# Mapping an Antibody Interface on a Bacterial RNA Methyltransferase

This section followed an antibody Fv, made of a heavy (VH) and a light (VL) variable domain, through successive substitutions against a bacterial RNA methyltransferase. The target chain, which may be one domain of the full protein, and the starting binder were as follows.

Target sequence: MSYDESLASRVREILSSVAGFSEKKMFGGLCFLIHGNMCCGVLQDELVLRLDPKRAQALLSGPHTRPMDFTGRPMKGFVFVEAGGLATDRQLRDRVSMAREFAQSLPRKTGNKLPPRRSTTPPTKRRRA

Starting binder: VH: QVQLQESGAEVMKPGASVKISCKATGYSFEFTLDEWVKQRPGHGLEWIGEIIPFIGIPYYNEKFKGKATFTADTSSNTAYMQLSSLTSEDSAVYYCARLTLKGEYWGQGTTLTVSS VL: DIELTQSPATLSVTPGDSVSLSCRASQSVGSLLHWYQQKSHESPRLLIKYVSESMSGIPSRFSGSGSGTDFTLSINSVETEDFGMYFCQQSDDEPLTFGGGTKLEIK

This is the structural model for those sequences.
Amino acid sequence: MSYDESLASRVREILSSVAGFSEKKMFGGLCFLIHGNMCCGVLQDELVLRLDPKRAQALLSGPHTRPMDFTGRPMKGFVFVEAGGLATDRQLRDRVSMAREFAQSLPRKTGNKLPPRRSTTPPTKRRRA
Amino acid sequence: QVQLQESGAEVMKPGASVKISCKATGYSFEFTLDEWVKQRPGHGLEWIGEIIPFIGIPYYNEKFKGKATFTADTSSNTAYMQLSSLTSEDSAVYYCARLTLKGEYWGQGTTLTVSS
Amino acid sequence: DIELTQSPATLSVTPGDSVSLSCRASQSVGSLLHWYQQKSHESPRLLIKYVSESMSGIPSRFSGSGSGTDFTLSINSVETEDFGMYFCQQSDDEPLTFGGGTKLEIK
């Protein structure tokens, strides 16, 4: 499975100068991180955003956005944005900026420490050299 | 056409540790949620917990904290559960399940027998 | 922990009969209630998610209903391939829990 490299390049162009930016290729997608915390990703032709749960809910009330659900396991704070919501640079930048702000608000990561799952507010590497 | 293959049956002594693997094949990777379930006669199905491989976050049923440890190796498409300090109460069939955005897949089960 | 009580524990039926399996939750789980089938010597299989949403490939004779604390799995005109165990499962609160199961067996 592959992901839309054109969309990935557009996202990378927005994020590459942000402090702590890194990428991780996942099986079937591409994940963008800020100080080790997932910010957003590209899966096929859709953009995955990690957001504050309240902002995710607000975005879900608008067009081109759907929740992330694992066959009966909704994951709060995560949304997919379909291609219709990413057609213009303004649309893409606005959505990527929301995810960047959320990722920047999280503690910087060198390991995995997270609060209990009751909340959808989950909480930074890498390096290439 | 997704298949989950668990490691084979194990016979262990009390106090030992065991690591059960769950390898996926034929799957085009998406975001997944990897779950582990225990089944014993008389105790039904028990949720042990889960791991979200794309962010590396495990969640455990409080009953199994300290007993079970989850890891995932995305390069080999394999999830692992380690059970420590084994007792006879750990004798059970253990299932891995992989929840995707489109479907839910289960391994064939791993029978663990703990006896002296 | 949210307790799920399934009844009856065993249903003995003839192929062609229609049956209903009950699942009652100790507190409201909203619509976060799912149904699994487990045939002899097989792993569980998700039949229905969110009370009534059938998974792909599940025969139309299976349907689910209910809300809150009371849920039903209905099988219209049972076929020989349907015999086995049926579990309800809630995903509203951790830990996730399963019901004790209903065994559907041939009369």

Residues were numbered sequentially along each chain. The structures and the binding outcomes were both computed, never measured, so every effect on binding reported here is a prediction. At each step, substitutions were made on the running best, the most favorably predicted design up to that point.

## The site and the starting contacts

The target surface combined a greasy patch with a polar, charged loop. On the patch, VH F31 lay against target M26, L43, V48, M68 and F70, while VH F54 touched M26 and M38. VH F29 covered target F27, and VH L101 met F70 and F80.

The loop ran from target D69 to M75. VH L33 and L99 both contacted F70 and R73, and VH E35 formed a salt bridge with R73. VH E104 hydrogen-bonded to T71. From the light chain, Y50 hydrogen-bonded to D69, S91 to the backbone of G72, and L96 rested against R73.

## CDR-H1 over F70 and R73

The first step made two substitutions in VH, L33Y in CDR-H1 and F54L in CDR-H2. The pair was level with the starting design in the prediction, so the starting design remained the running best. Y33 kept the contacts with target F70 and R73, added M75, and hydrogen-bonded to the backbone of P74. L54 kept M38 but lost M26. The modelled binding arrangement also moved: VH E50 gained a salt bridge with R73, while I55 lost M38 and L99 lost F70. These gains and losses may have offset one another, but the paired test could not separate the two substitutions.

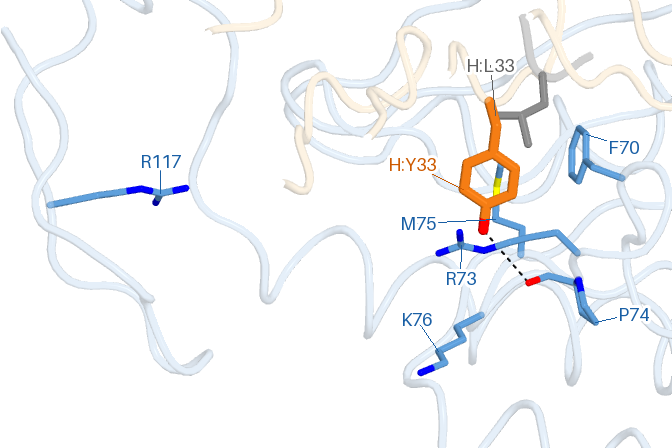
Close-up of VH L33Y with target F70, R73, P74 and M75; the old side chain is gray, the new one orange and the target's residues blue. Throughout, dashed lines are the polar contacts of just the one model drawn; the text goes by what most predictions agree on, which may be fewer bonds.

The next step returned to VH position 33 with L33V, accompanied by S28Y, also in CDR-H1. Computed binding neither rose nor fell appreciably, and the starting design was kept. The smaller V33 held on to F70 but gave up R73, whereas Y28 made fuller contact with target F27 than the serine had. The extra aromatic contact might have compensated for the trimmed side chain, though neither effect was isolated.

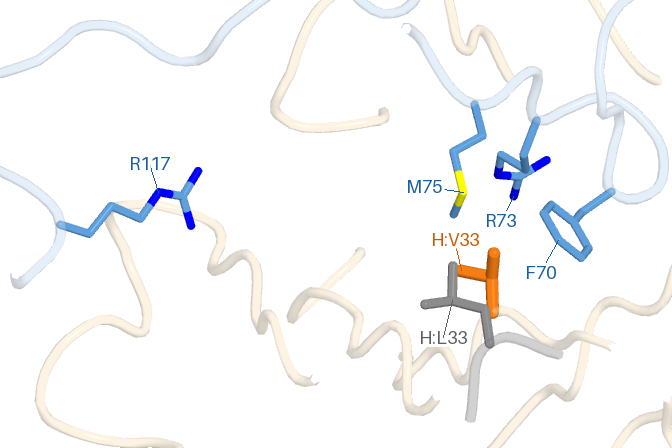
Close-up of VH L33V with target F70, R73 and M75.

## CDR-H3 between T71 and F70

VH E104Q, in CDR-H3, exchanged an acid for its neutral amide. It was a better predicted binder than the starting design and became the running best. E104 had hydrogen-bonded to T71; the side chain of Q104 instead hydrogen-bonded to the backbone of T71. VH T100 gained a backbone-to-backbone hydrogen bond with the same residue, and VH E50 and VL E94 each formed a salt bridge with R73, while L99 lost its R73 contact. T71 is uncharged and offers no charge partner for an acid, so a neutral polar side chain probably suited it better.

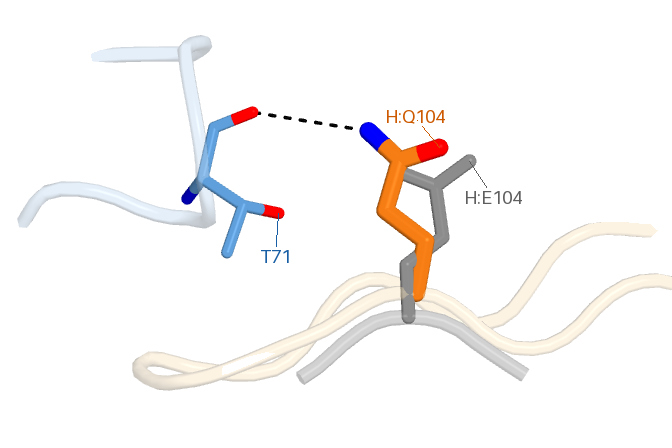
Close-up of VH E104Q with target T71.

With Q104 in place, VH L101F enlarged a hydrophobic side chain in the same loop. The prediction placed it level with the running best, and the substitution was not carried forward. L101 had touched F70 and F80; F101 kept both and added D69. Nearby, F29 regained F27, I52 reached F70 and F54 reached G29, while F31 lost V48. The leucine apparently already filled enough of this greasy contact for the added aromatic bulk to bring no clear benefit.

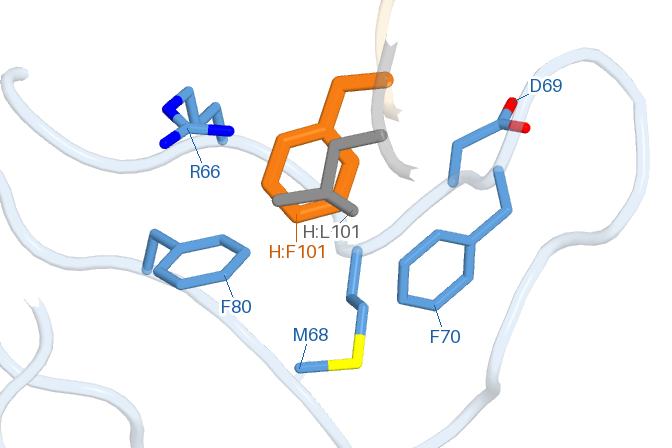
Close-up of VH L101F with target D69, F70 and F80, along with R66 and M68.

VH L99I replaced one hydrophobic residue with another of the same size but different branching. It was a far poorer predicted binder, so L99 was retained. Both side chains touched F70, so that contact could not account for the drop. What disappeared was at T71: the backbone hydrogen bond from T100 and the side-chain hydrogen bond from Q104 to the target backbone. F31 also exchanged V48 for M38. The large predicted penalty may therefore have come from disturbing the neighboring polar contacts.

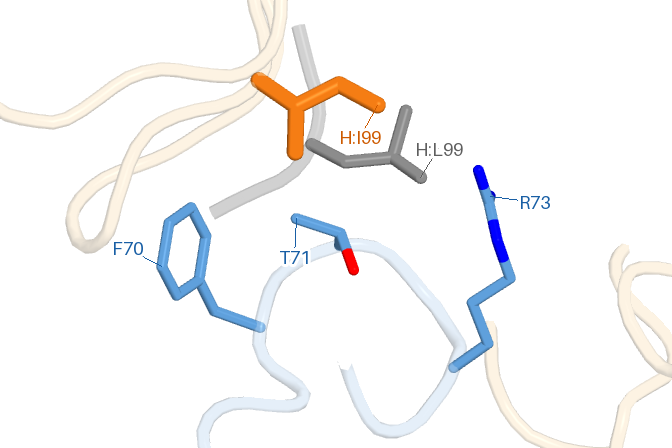
Close-up of VH L99I with target F70, T71 and R73.

## CDR-L3 beside R73

On the light chain, L96N put a polar amide in place of a hydrophobic side chain in CDR-L3. Computed binding was essentially unchanged, and the running best stood. L96 had rested against target R73; N96 made only slight contact with R73 and R117. As the modelled arrangement shifted, VH E50 moved its salt bridge from R73 to R117, and VL E94 lost its own with R73. VH I52 gained F70 and VH I57 gained K113. These new contacts may have made up for the losses.

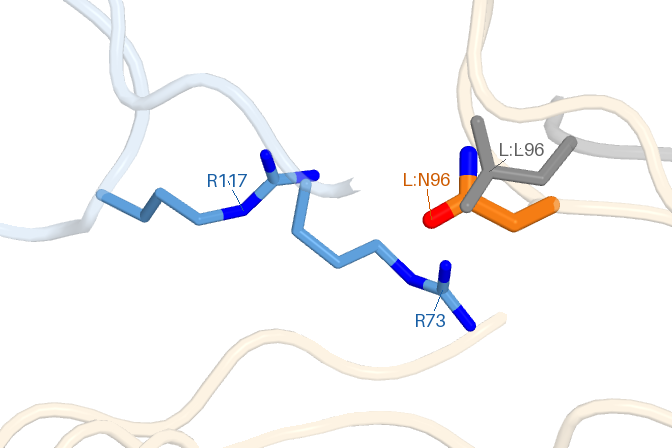
Close-up of VL L96N with target R73 and R117.

VL D92E lengthened an acidic side chain in the same loop while keeping its charge. It too came out level in the prediction and was set aside. Neither D92 nor E92 had a lasting contact with the target, which is a simple reason for the small effect. Elsewhere, VH E30 gained F27 and VH T100 lost its backbone hydrogen bond with T71. Losing that bond alone, then, did not bring a clear predicted penalty.

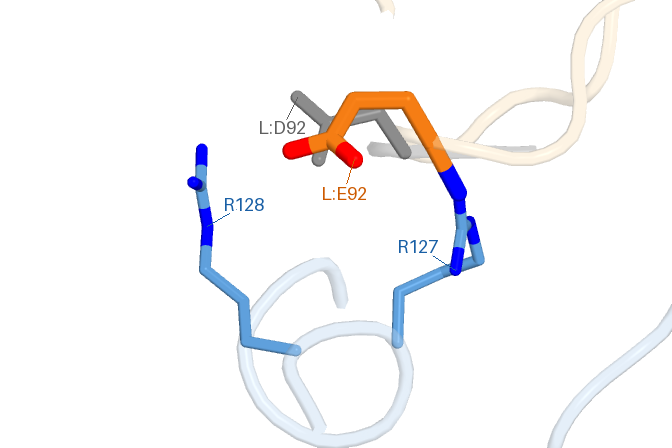
Close-up of VL D92E with target R127 and R128.

## CDR-H1 and CDR-H2 across the greasy patch

Two VH substitutions came together in the following step: F31W in CDR-H1 and I57E in CDR-H2. The pair came out ahead in the prediction and became the running best, joining E104Q. F31 had contacted M26, L43, V48, M68, F70 and F80. W31 kept L43, V48 and M68 and took up F27 and M38, but gave up M26, F70 and F80. I57 had only grazed R50, whereas E57 formed a salt bridge with K109. A negative charge facing a lysine is a reasonable source of improvement, and a broad aromatic ring suits a methionine-rich patch, but the credit could not be divided between them.

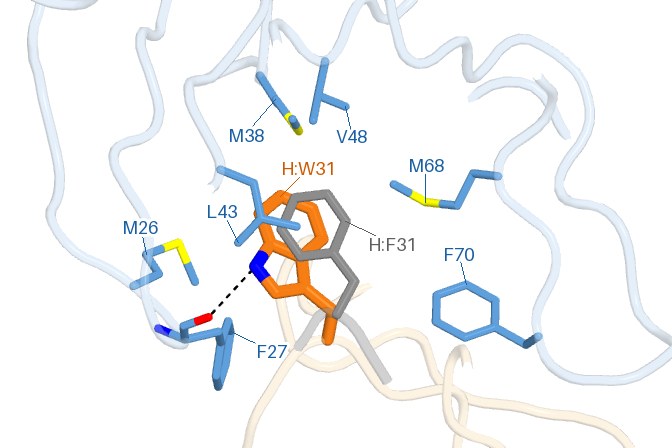
Close-up of VH F31W with target M26, F27, M38, L43, V48, M68 and F70.

VH F29N then replaced an aromatic side chain in CDR-H1 with a small polar one. Predicted binding stayed about where it was, and F29 was kept. F29 had covered target F27; in a shifted arrangement, N29 sat against Q44 instead, and F54 lost M38. The new polar contact may have offset the lost aromatic one, suggesting that this position was tolerant.

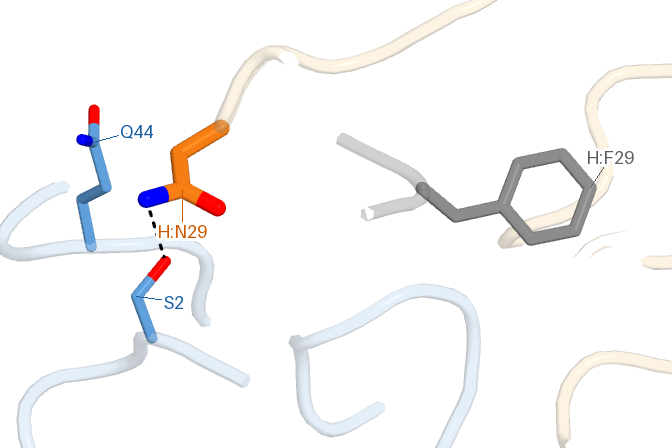
Close-up of VH F29N with target S2 and Q44, the old binder laid onto the new pose.

## R73 approached from both chains

VL E94N removed a negative charge from CDR-L3. The result was no clear change in computed binding, and E94 remained in the running best. E94 had formed a salt bridge with target R73, and N94 replaced it with a hydrogen bond to the same arginine. Retaining a polar interaction may have been enough here, even without the charge.

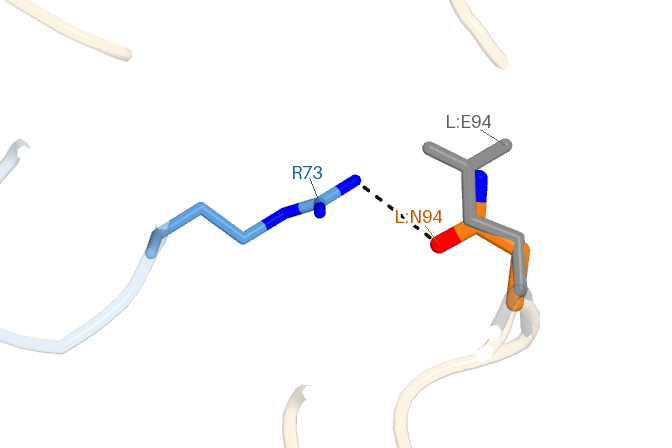
Close-up of VL E94N with target R73.

A paired step combined VH L99E in CDR-H3 with VL G30Q in CDR-L1. It was a far poorer predicted binder, and neither substitution was carried forward. E99 kept F70 and gained both contact and a salt bridge with R73, while VH E35 also bridged to R73 and VH E30 touched M26. Yet Q104 lost its hydrogen bond to the backbone of T71, as it had with L99I. That shared loss may explain part of the drop. Neither G30 nor Q30 had a lasting target contact, but because the two changes were made together, Q30 could not be ruled out as a contributor.

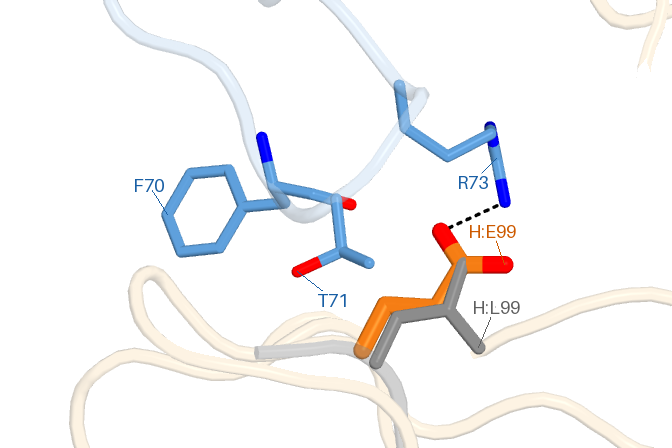
Close-up of VH L99E with target F70, T71 and R73.

## The K109 edge and the F27 loop

VH G56D introduced an acidic side chain into CDR-H2, next to I55 and one residue before E57. It was a better predicted binder and became the running best, alongside E104Q, F31W and I57E. G56 had no lasting target contact; D56 hydrogen-bonded to K109 through its backbone, not its side chain. With a shift in the arrangement, E30 gained contact with M26 and a hydrogen bond to the backbone of F27, W31 regained M26, and L99 lost F70. The added negative charge may also have suited the positively charged lysine, although no salt bridge from D56 was modelled.

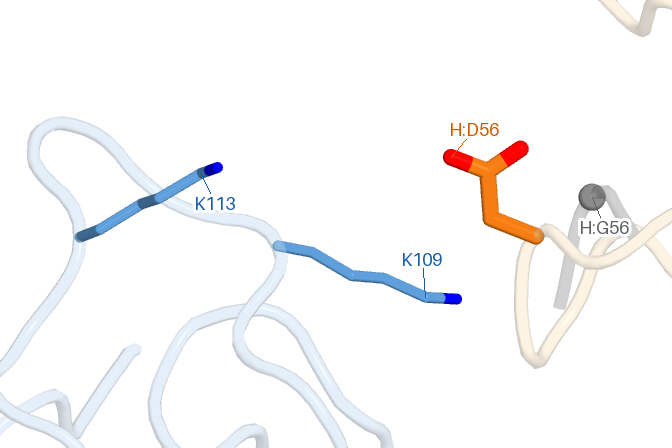
Close-up of VH G56D with target K109 and K113.

Two VH substitutions followed together, E30D in CDR-H1 and L101F in CDR-H3. They left the prediction level, and the running best was unchanged. D30 kept M26 and the hydrogen bond to the backbone of F27, adding contact with the F27 side chain. F101 kept M68, F70 and F80 and added L43. Both changes preserved the character of the original residue, which may be why so little moved.

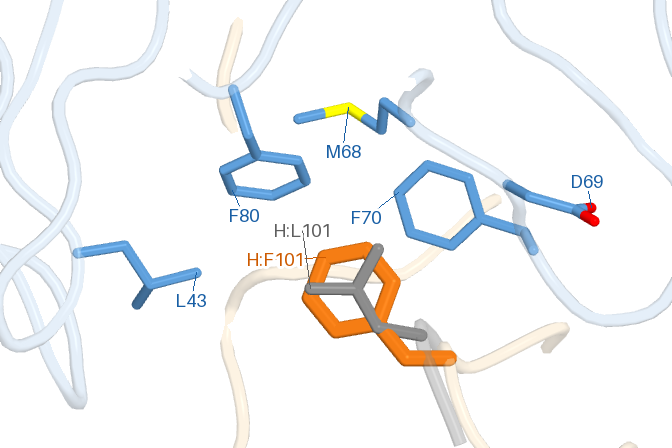
Close-up of VH L101F with target L43, M68, D69, F70 and F80.

VH S28T added a little bulk at the edge of CDR-H1. It was neither a better nor a poorer predicted binder, and S28 was retained. The serine had rested against target F27, while the threonine only skimmed it. This small contact was probably not a major contributor.

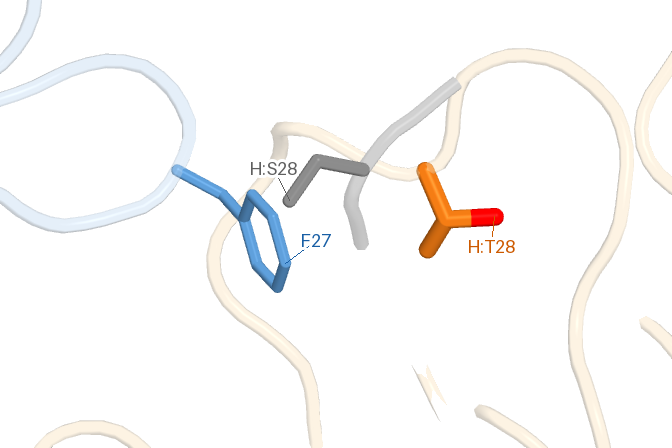
Close-up of VH S28T with target F27.

VH E30D was then tested by itself. Computed binding again held level, and E30 stayed. As in the paired step, D30 kept M26 and the hydrogen bond to the backbone of F27 and gained the F27 contact. The shorter acid preserved the charge and the polar link, which plausibly explains the tolerance.

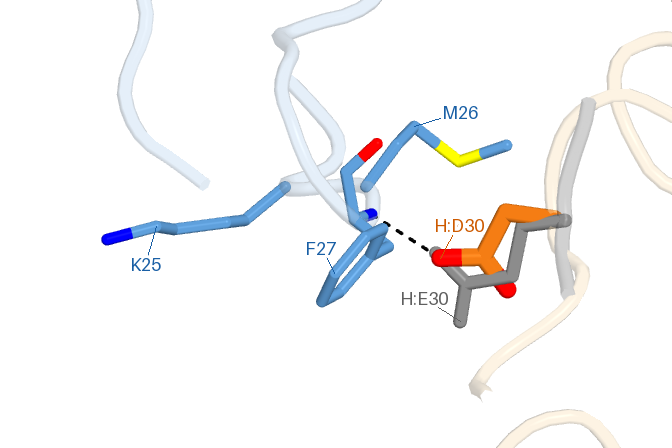
Close-up of VH E30D with target K25, M26 and F27.

## The assembled complex

The overall best design carried four VH substitutions, E104Q, F31W, I57E and G56D, with VL unchanged. It was a far better predicted binder than the starting design.

Best design: VH: QVQLQESGAEVMKPGASVKISCKATGYSFEWTLDEWVKQRPGHGLEWIGEIIPFIDEPYYNEKFKGKATFTADTSSNTAYMQLSSLTSEDSAVYYCARLTLKGQYWGQGTTLTVSS VL: DIELTQSPATLSVTPGDSVSLSCRASQSVGSLLHWYQQKSHESPRLLIKYVSESMSGIPSRFSGSGSGTDFTLSINSVETEDFGMYFCQQSDDEPLTFGGGTKLEIK

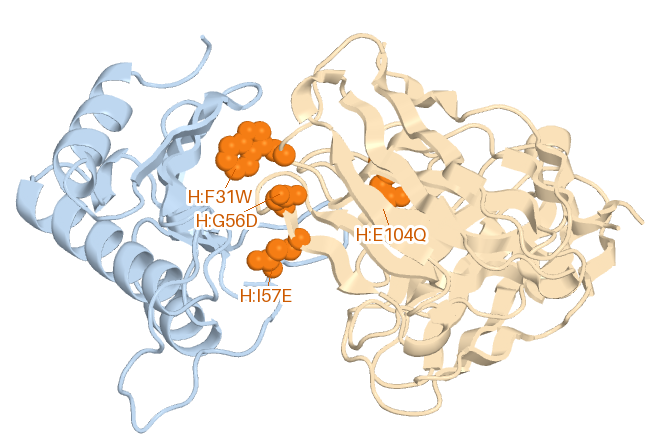
The whole complex, with the target in pale blue, the binder in pale orange, and the side chains that differ from the start as orange spheres.

## What this site asks of a binder

The predictions favored a binder whose heavy chain covered the greasy patch and also satisfied its polar borders. At VH 31, a large aromatic residue suited target M26, M38, L43 and M68; tryptophan was favored over phenylalanine only in company with I57E, so its own share remained uncertain. VH 101 called for a hydrophobic side chain against M68, F70 and F80, and leucine served as well as phenylalanine.

Around T71, the predictions favored a neutral, polar glutamine at VH 104 over glutamate. They also favored leucine at VH 99: isoleucine was far poorer, and so was glutamate, though the latter was tested only alongside G30Q. A new salt bridge to R73 did not rescue that pair, so an added charge contact was no safe substitute for a well-fitting loop.

Near K109, acidic residues at VH 56 and 57 were favored, with the evidence for E57 again tied to F31W. Several positions were forgiving: VH 28, 29, 30 and 33, and VL 92, 94 and 96 accepted the tested changes without clear predicted gain or loss, although some of those changes were made in pairs. The most useful caution was to avoid disturbing VH 99 and to judge each new contact together with those it displaced.